Interviewer: The target is a bacterial SUI1 domain-containing protein: MRQESYKKQVPQGTQVYSTDPDPLPPPAAPDPGPPPKQQTARIWRDSKRRKGKTVTVIGGLQHDPATFEELLKTLKKSLGAGGTFKDGEIEIQGDHREAISAFFLKLGYKVKAVGG

The starting antibody Fv has its heavy chain (HC) and light chain (LC) each numbered sequentially: VH: EVKLHQSGAELVNPGASVKISCKAPGYISKTNYIEWVKQRPGHGLEWIGEIEFKDGDTNYNEKFKDKATFTADTSSNTAYMQLSSLTSDDSAVYYCAKDNLAYWGQGTTVTVSS VL: DIELTQSPSSMYASLGERVTITCKASQDVYQFLNWFQQKPGKSPKTLIYHADHLADGVPSRFSGSGSGQDYSLIISSLEFEDMGIYYCLQSGSSTTTFGGGTKLELK

Computed backbone of the complex, before any changes:
Amino acid sequence: MRQESYKKQVPQGTQVYSTDPDPLPPPAAPDPGPPPKQQTARIWRDSKRRKGKTVTVIGGLQHDPATFEELLKTLKKSLGAGGTFKDGEIEIQGDHREAISAFFLKLGYKVKAVGG
Amino acid sequence: EVKLHQSGAELVNPGASVKISCKAPGYISKTNYIEWVKQRPGHGLEWIGEIEFKDGDTNYNEKFKDKATFTADTSSNTAYMQLSSLTSDDSAVYYCAKDNLAYWGQGTTVTVSS
Amino acid sequence: DIELTQSPSSMYASLGERVTITCKASQDVYQFLNWFQQKPGKSPKTLIYHADHLADGVPSRFSGSGSGQDYSLIISSLEFEDMGIYYCLQSGSSTTTFGGGTKLELK
Repeated sequence: MRQESYKKQVPQGTQVYSTDPDPLPPPAAPDPGPPPKQQTARIWRDSKRRKGKTVTVIGGLQHDPATFEELLKTLKKSLGAGGTFKDGEIEIQGDHREAISAFFLKLGYKVKAVGG
Repeated sequence: EVKLHQSGAELVNPGASVKISCKAPGYISKTNYIEWVKQRPGHGLEWIGEIEFKDGDTNYNEKFKDKATFTADTSSNTAYMQLSSLTSDDSAVYYCAKDNLAYWGQGTTVTVSS
Repeated sequence: DIELTQSPSSMYASLGERVTITCKASQDVYQFLNWFQQKPGKSPKTLIYHADHLADGVPSRFSGSGSGQDYSLIISSLEFEDMGIYYCLQSGSSTTTFGGGTKLELK
């Protein structure tokens, strides 16, 4: 599945315009998407997807796969928590909304909470 | 539980300005946004815009950008909305809120006399 | 701006009845769709966030569903305290917008 601007982010690079019926792999010189200042990290608590256990979810970002993996790795190490990247979203075990908000703001993203 | 406290009701003349305050409790993060919402009697809710507490960055609904001005005082955890050039259409209850409208103030009634 | 169309604009329902309120967005809002309840003279209260997440302290008879442009709020068994006005809200773009509201009244 491919992710466009402000959708659930899935790994996708830049593609030159094409009418090709078979989707091409994204170009390696990736479309990094908008810079952090032009992106909003949306952060919420979720207890449905992990059998009632609380995770903090980060969505609404547009990055290539390598950038998402670096963000995920850094968050897991910084918070001492497990986590994964799934369906364009980062999940971190536990309720870390405040710390994760500060993390993304420090990197220059806009940050918005998504309800309680 | 997070509760926002707004300043009291205002009765003002047409053409005047009014400034509404919205105080967040001391444990609110400076990384939060404060959002402002208008509700006229018998009408729905309208998002006026938001201000980022830390940087003072604002984002206005275009409909209100010449009507509303947001400021924030991070030392007192207080956000402000000034409404200018008041008309009867500005008579409404105004709410502040935070965290994508998860937590709301009690509302401030502004009545513009005729 | 993304327009949200709520249906119905008002309705009557009986205690114990299942109630469904819908919200249709003019474009995909990627499940950044919240539901609020407002009782007379009170501030709005969050019921549902991110389309289907129940807010803390909200009774489990409330639920949300939907994706893309089509979202629903469901009250599984209506109680007297559920009377009021319900709003959807989207934050999937830079500008937040509300639906027009649905007034829920006792039949």

Designer: All structures and outcomes here are computed predictions, unverified by measurement.

Interviewer: What happens to binding with LC H50S?

Designer: It is predicted to fall sharply. LC His50, in CDR-L2, rests against target Trp44 and Val114. Serine is probably too small to cover that hydrophobic patch, and the design has no reliable binding position.

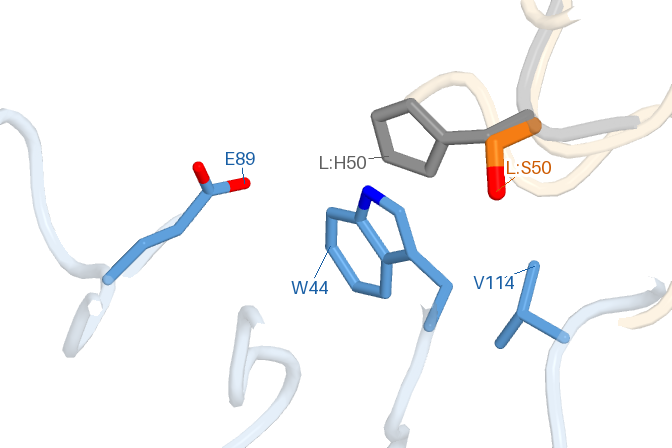
LC H50S overlaid on the earlier pose, with the old side chain gray, the new one orange, and target Trp44, Glu89 and Val114 blue. These views use one predicted model apiece and draw its polar contacts as dashes; only those that persist from model to model count as bonds in the text.

Interviewer: How would you categorise LC F32L?

Designer: Strongly affinity-reducing, by prediction. LC Phe32, in CDR-L1, touches target Arg42, Trp44 and Val114. With leucine the docking becomes uncertain, suggesting that hydrophobicity cannot substitute for a broad, flat ring.

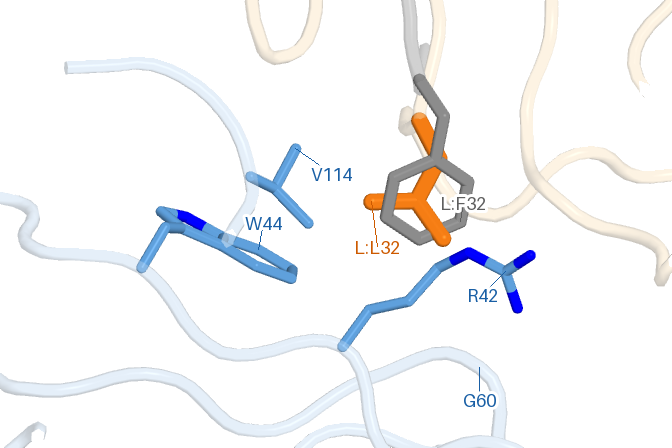
LC F32L with target Arg42, Trp44 and Val114.

Interviewer: Is LC Y49N a poorer binder than the baseline?

Designer: Yes, it is expected to be much poorer. The framework residue LC Tyr49 lies against target Trp44, Gly115 and Gly116 and hydrogen-bonds to the backbones of Arg45 and Gly116. Asparagine presumably lacks the reach for both jobs, and no clear binding mode emerges.

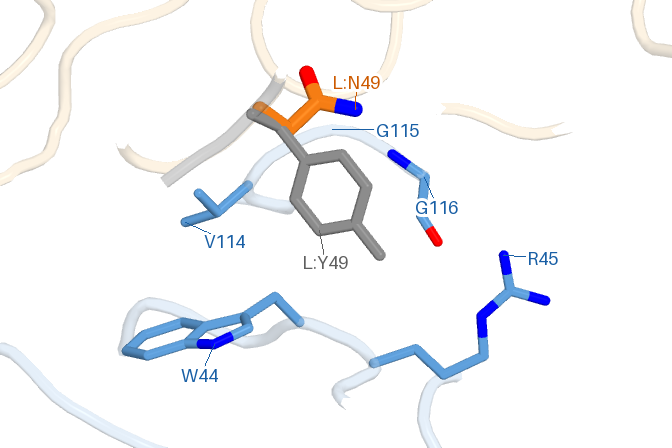
LC Y49N overlaid on the earlier pose, with target Trp44, Arg45, Gly115 and Gly116.

Interviewer: What does LC Y30I do to binding?

Designer: Predicted binding goes down. LC Tyr30, in CDR-L1, has no consistent target partner, yet isoleucine leaves the placement uncertain. The contacts don't explain this loss.

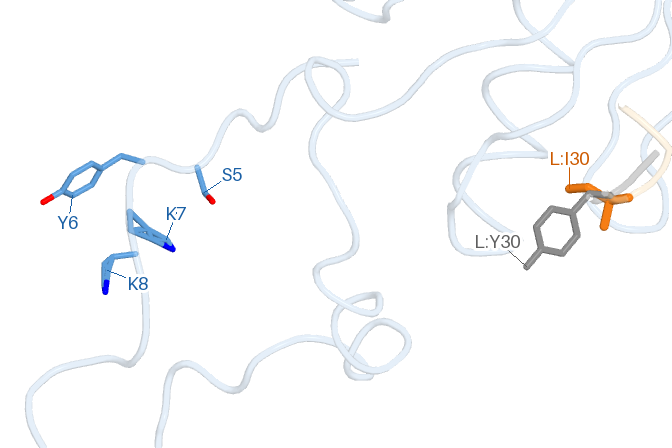
LC Y30I with target Tyr6, Lys7 and Lys8.

Interviewer: Which category fits LC Q31W?

Designer: Strongly affinity-reducing, as modelled. LC Gln31 also lacks a lasting contact, and the tryptophan design has no dependable fit. Its bulk might disturb neighbouring LC Phe32, but that is a guess.

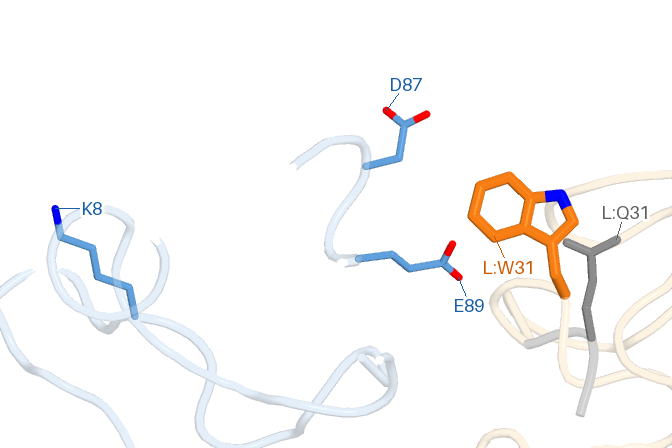
LC Q31W with target Lys8, Asp87 and Glu89.

Interviewer: Does LC G92L bind less well than the baseline?

Designer: Yes, by prediction. LC Gly92, in CDR-L3, only grazes target Arg42, and with leucine the complex is poorly defined. The loop may need glycine's small size or backbone freedom.

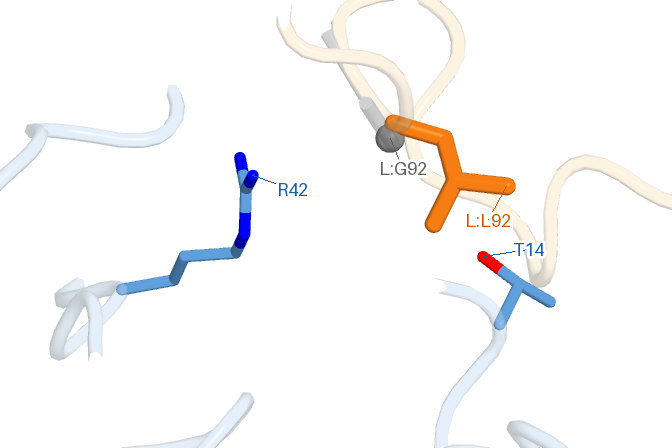
LC G92L with target Thr14 and Arg42.

Interviewer: How does binding respond to HC Y33I?

Designer: It is expected to drop. HC Tyr33, in CDR-H1, lies against target Lys112, whereas isoleucine yields no convincing arrangement. A flat ring probably supports lysine's long hydrocarbon stem better than a branched side chain.

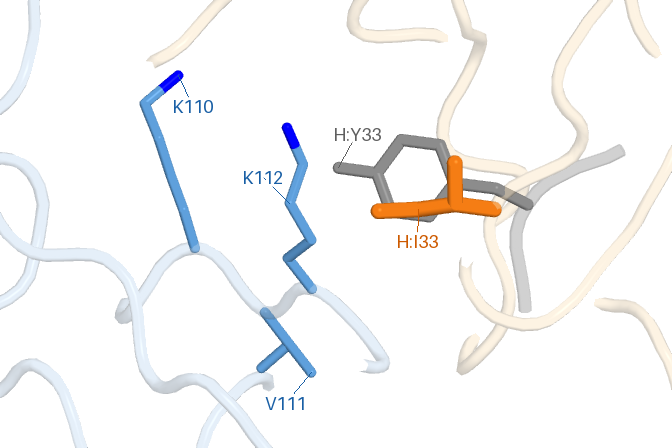
HC Y33I with target Lys110, Val111 and Lys112.

Interviewer: Is LC G92F enhancing, reducing or neutral?

Designer: It is predicted to reduce affinity. As with leucine, glycine's light touch on target Arg42 gives way to uncertain docking. Both results suggest that bulk is unwelcome here, aromatic or not.

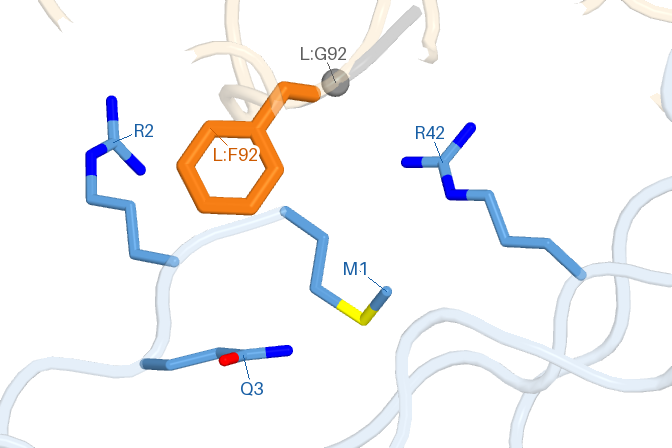
LC G92F with target Met1, Arg2, Gln3 and Arg42.

Interviewer: Is HC E50D a weaker binder than the baseline?

Designer: Yes, far weaker as computed. HC Glu50, in CDR-H2, forms a salt bridge with target Lys112. Aspartate keeps the charge but is one carbon shorter, and the design finds no settled position, so reach probably matters.

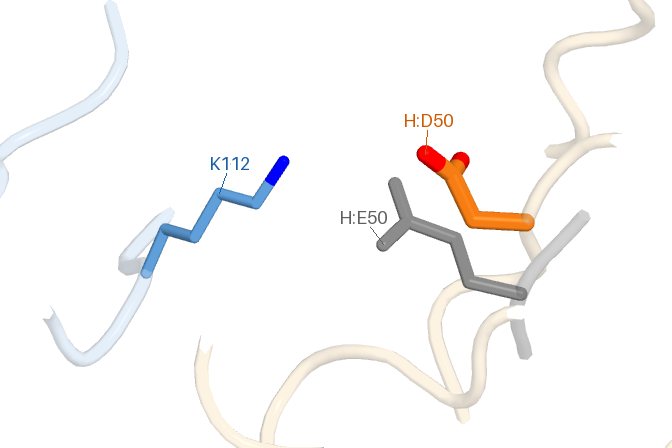
HC E50D with target Lys112.

Interviewer: What happens to binding with LC D52V?

Designer: It is predicted to stay about level. Neither residue at this CDR-L2 position holds onto the target, which may explain the tolerance, although HC Thr31 loses contact with target Leu105. The starting design remains the baseline.

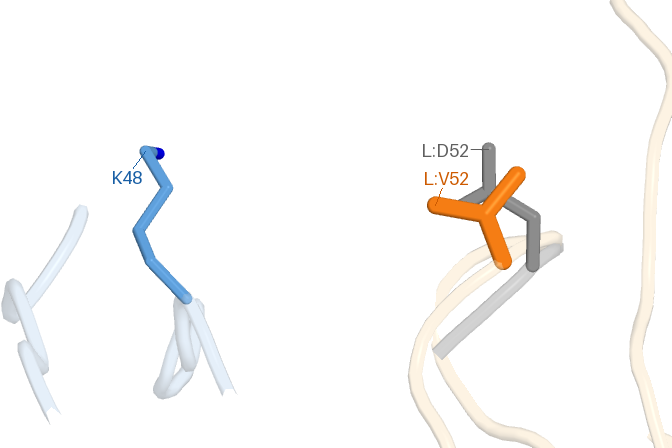
LC D52V with target Lys48.

Interviewer: How would you classify HC K30R?

Designer: Strongly affinity-enhancing in the prediction, and it becomes the baseline. HC Lys30, in CDR-H1, has no regular partner. Arginine lies against target helix residues Arg97, Glu98 and Ser101 and hydrogen-bonds to the Gly116 backbone. Its broad guanidinium group may offer enough contact to offset the like charge of target Arg97.

The binder also shifts. HC Asp55 gains a salt bridge to target Lys110, HC Asn100 meets target Val114, and LC Phe32 meets target Tyr6. HC Thr31 and HC Ala102 leave target Leu105 and Gly115, respectively.

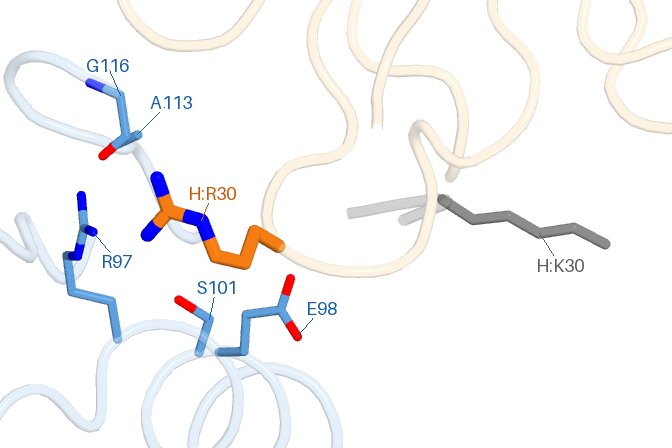
HC K30R, with the old binder overlaid on the new pose, beside target Arg97, Glu98, Ser101 and Gly116.

Interviewer: Is HC N100A a poorer binder than this baseline?

Designer: No, it is predicted to be better, and the edit is kept. In CDR-H3, HC Asn100 touches target Val114, while alanine touches both Ala113 and Val114. A small nonpolar group plausibly sits more snugly against these nonpolar residues. HC Thr31 also gains contact with target Val111 and Lys112.

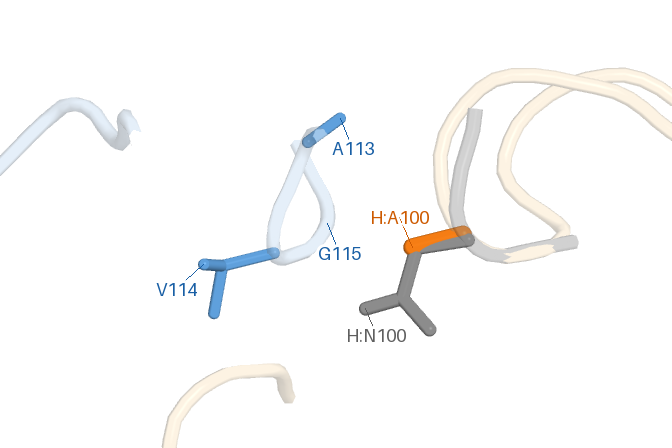
HC N100A with target Ala113, Val114 and Gly115.

Interviewer: What does HC R30Q do to binding?

Designer: Modelled binding goes down. Glutamine still touches target Arg97 and Glu98, removes the like-charge pairing, and hydrogen-bonds through its own backbone to target Ser101. However, HC Ala100 loses target Ala113. Since lysine and glutamine both trail arginine, its shape may matter more than charge alone.

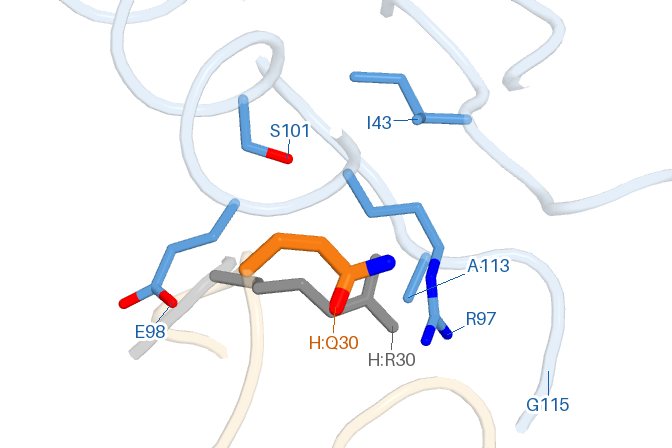
HC R30Q with target Arg97, Glu98, Ser101 and Ala113.

Interviewer: Which category does LC D52Y fall into?

Designer: Strongly affinity-reducing, as computed. In this baseline, the LC Asp52 backbone hydrogen-bonds to target Lys48. Tyrosine keeps no stable contact, and LC His53 loses its hydrogen bond to target Asp46. Valine is tolerated on the starting design, so either tyrosine's bulk or the shifted interface may be responsible.

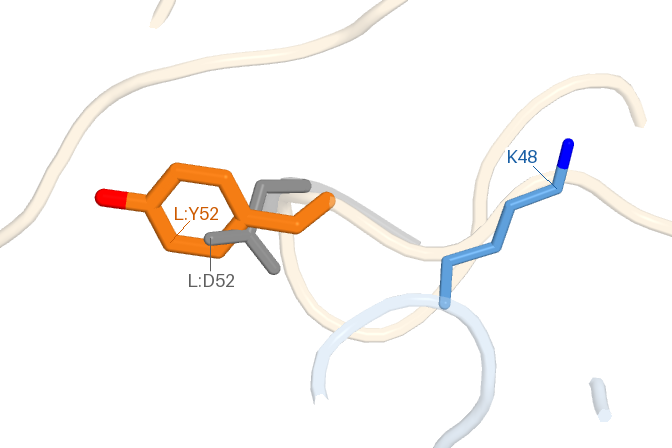
LC D52Y with target Lys48.

Interviewer: Does HC E52D bind less well than the baseline?

Designer: No, it is expected to bind better, and it becomes the baseline. Both acids at this CDR-H2 position form a salt bridge with target Lys110, so the contacts don't explain the gain. Perhaps the shorter side chain gives up less freedom on binding.

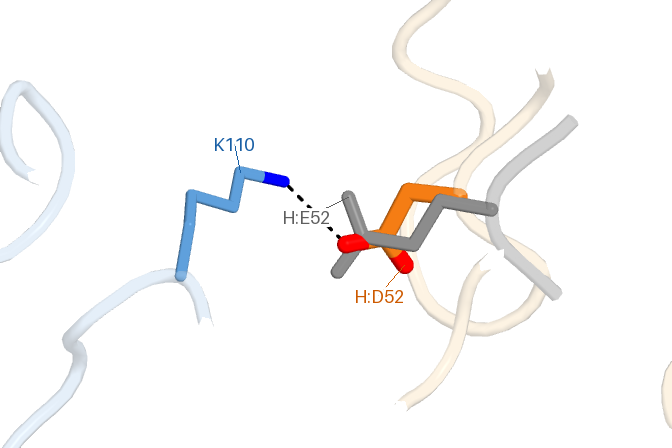
HC E52D with target Lys110.

Interviewer: How does binding change with HC D99Y?

Designer: It is predicted to fall steeply. Either residue at this CDR-H3 position touches target Ala113, but with tyrosine, HC Ala100 loses that same partner and HC Thr31 no longer nestles against target Val111 and Lys112. The ring probably disrupts the close fit. A new salt bridge from HC Arg30 to target Glu98 and a hydrogen bond from HC Thr31 to the target's Val111 backbone apparently cannot compensate.

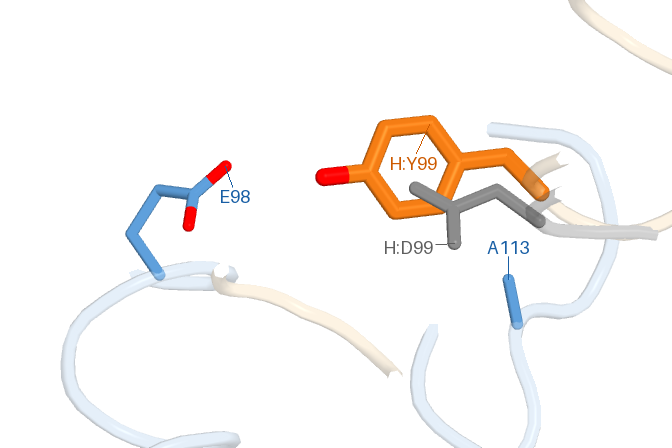
HC D99Y with target Glu98 and Ala113.

Interviewer: How would you categorise HC A102T?

Designer: About affinity-neutral by prediction, so the baseline stands. HC Ala102, in CDR-H3, now has no persistent contact, and threonine merely brushes target Gly115, probably too lightly to matter.

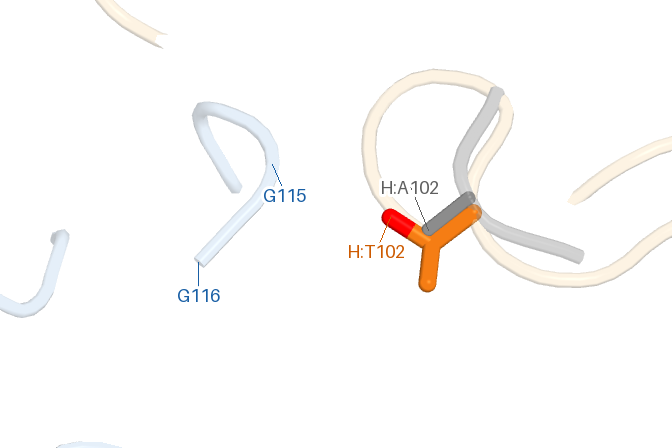
HC A102T with target Gly115 and Gly116.

Interviewer: Is HC T31L a poorer binder than the baseline?

Designer: Yes, it is modelled as poorer. Both residues sit against target Val111, Lys112 and Ala113, so the contacts leave the cause open. Compact threonine may simply fit this strand better.

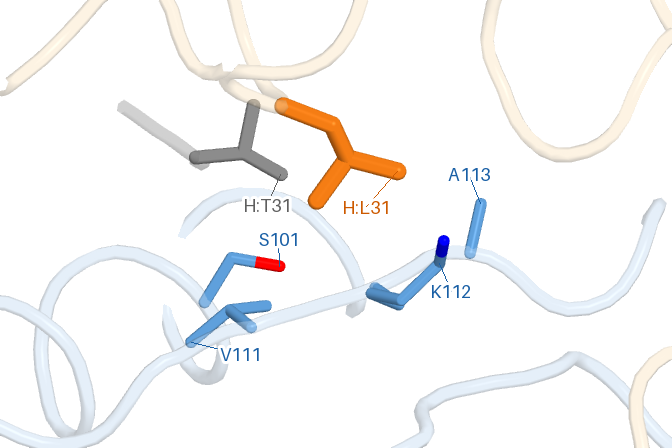
HC T31L with target Val111, Lys112 and Ala113.

Interviewer: Which design is best overall?

Designer: The one carrying HC K30R/E52D/N100A, predicted to bind far better than the start, with a confidently modelled interface: VH: EVKLHQSGAELVNPGASVKISCKAPGYISRTNYIEWVKQRPGHGLEWIGEIDFKDGDTNYNEKFKDKATFTADTSSNTAYMQLSSLTSDDSAVYYCAKDALAYWGQGTTVTVSS VL: DIELTQSPSSMYASLGERVTITCKASQDVYQFLNWFQQKPGKSPKTLIYHADHLADGVPSRFSGSGSGQDYSLIISSLEFEDMGIYYCLQSGSSTTTFGGGTKLELK

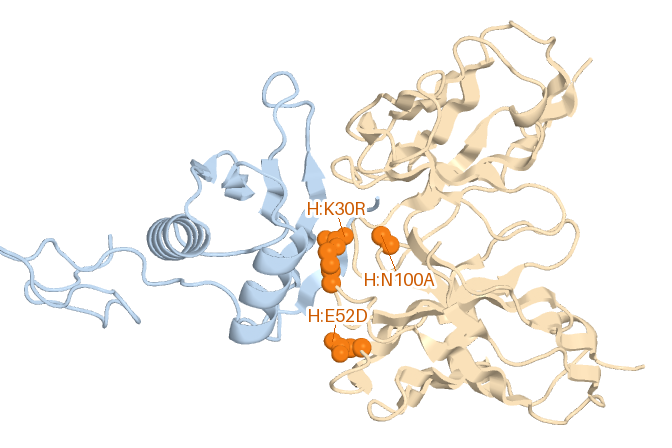
The whole final complex, with the target pale blue, the binder pale orange and the changed side chains as orange spheres.

Interviewer: What does this target want from a binder?

Designer: The predictions favor rings at LC Phe32, Tyr49 and His50 around the target's Trp44 and Val114 patch, and at HC Tyr33 against target Lys112. They also favor acids of matched length: the longer HC Glu50 for target Lys112 and the shorter HC Asp52 for target Lys110. HC Asp55 and Asp57 add salt bridges to target Lys37 and Lys110, and LC Asp56 to target Arg45, though no edit tests these.

HC Arg30 is preferred against the target helix, and compact HC Thr31 and Ala100 along target Val111 to Val114. The predictions argue against replacing the contacting rings with smaller side chains, and against adding bulk at HC 31 or 99 or LC 31, 52 or 92. They also favor keeping LC Tyr30, despite its lack of an evident partner.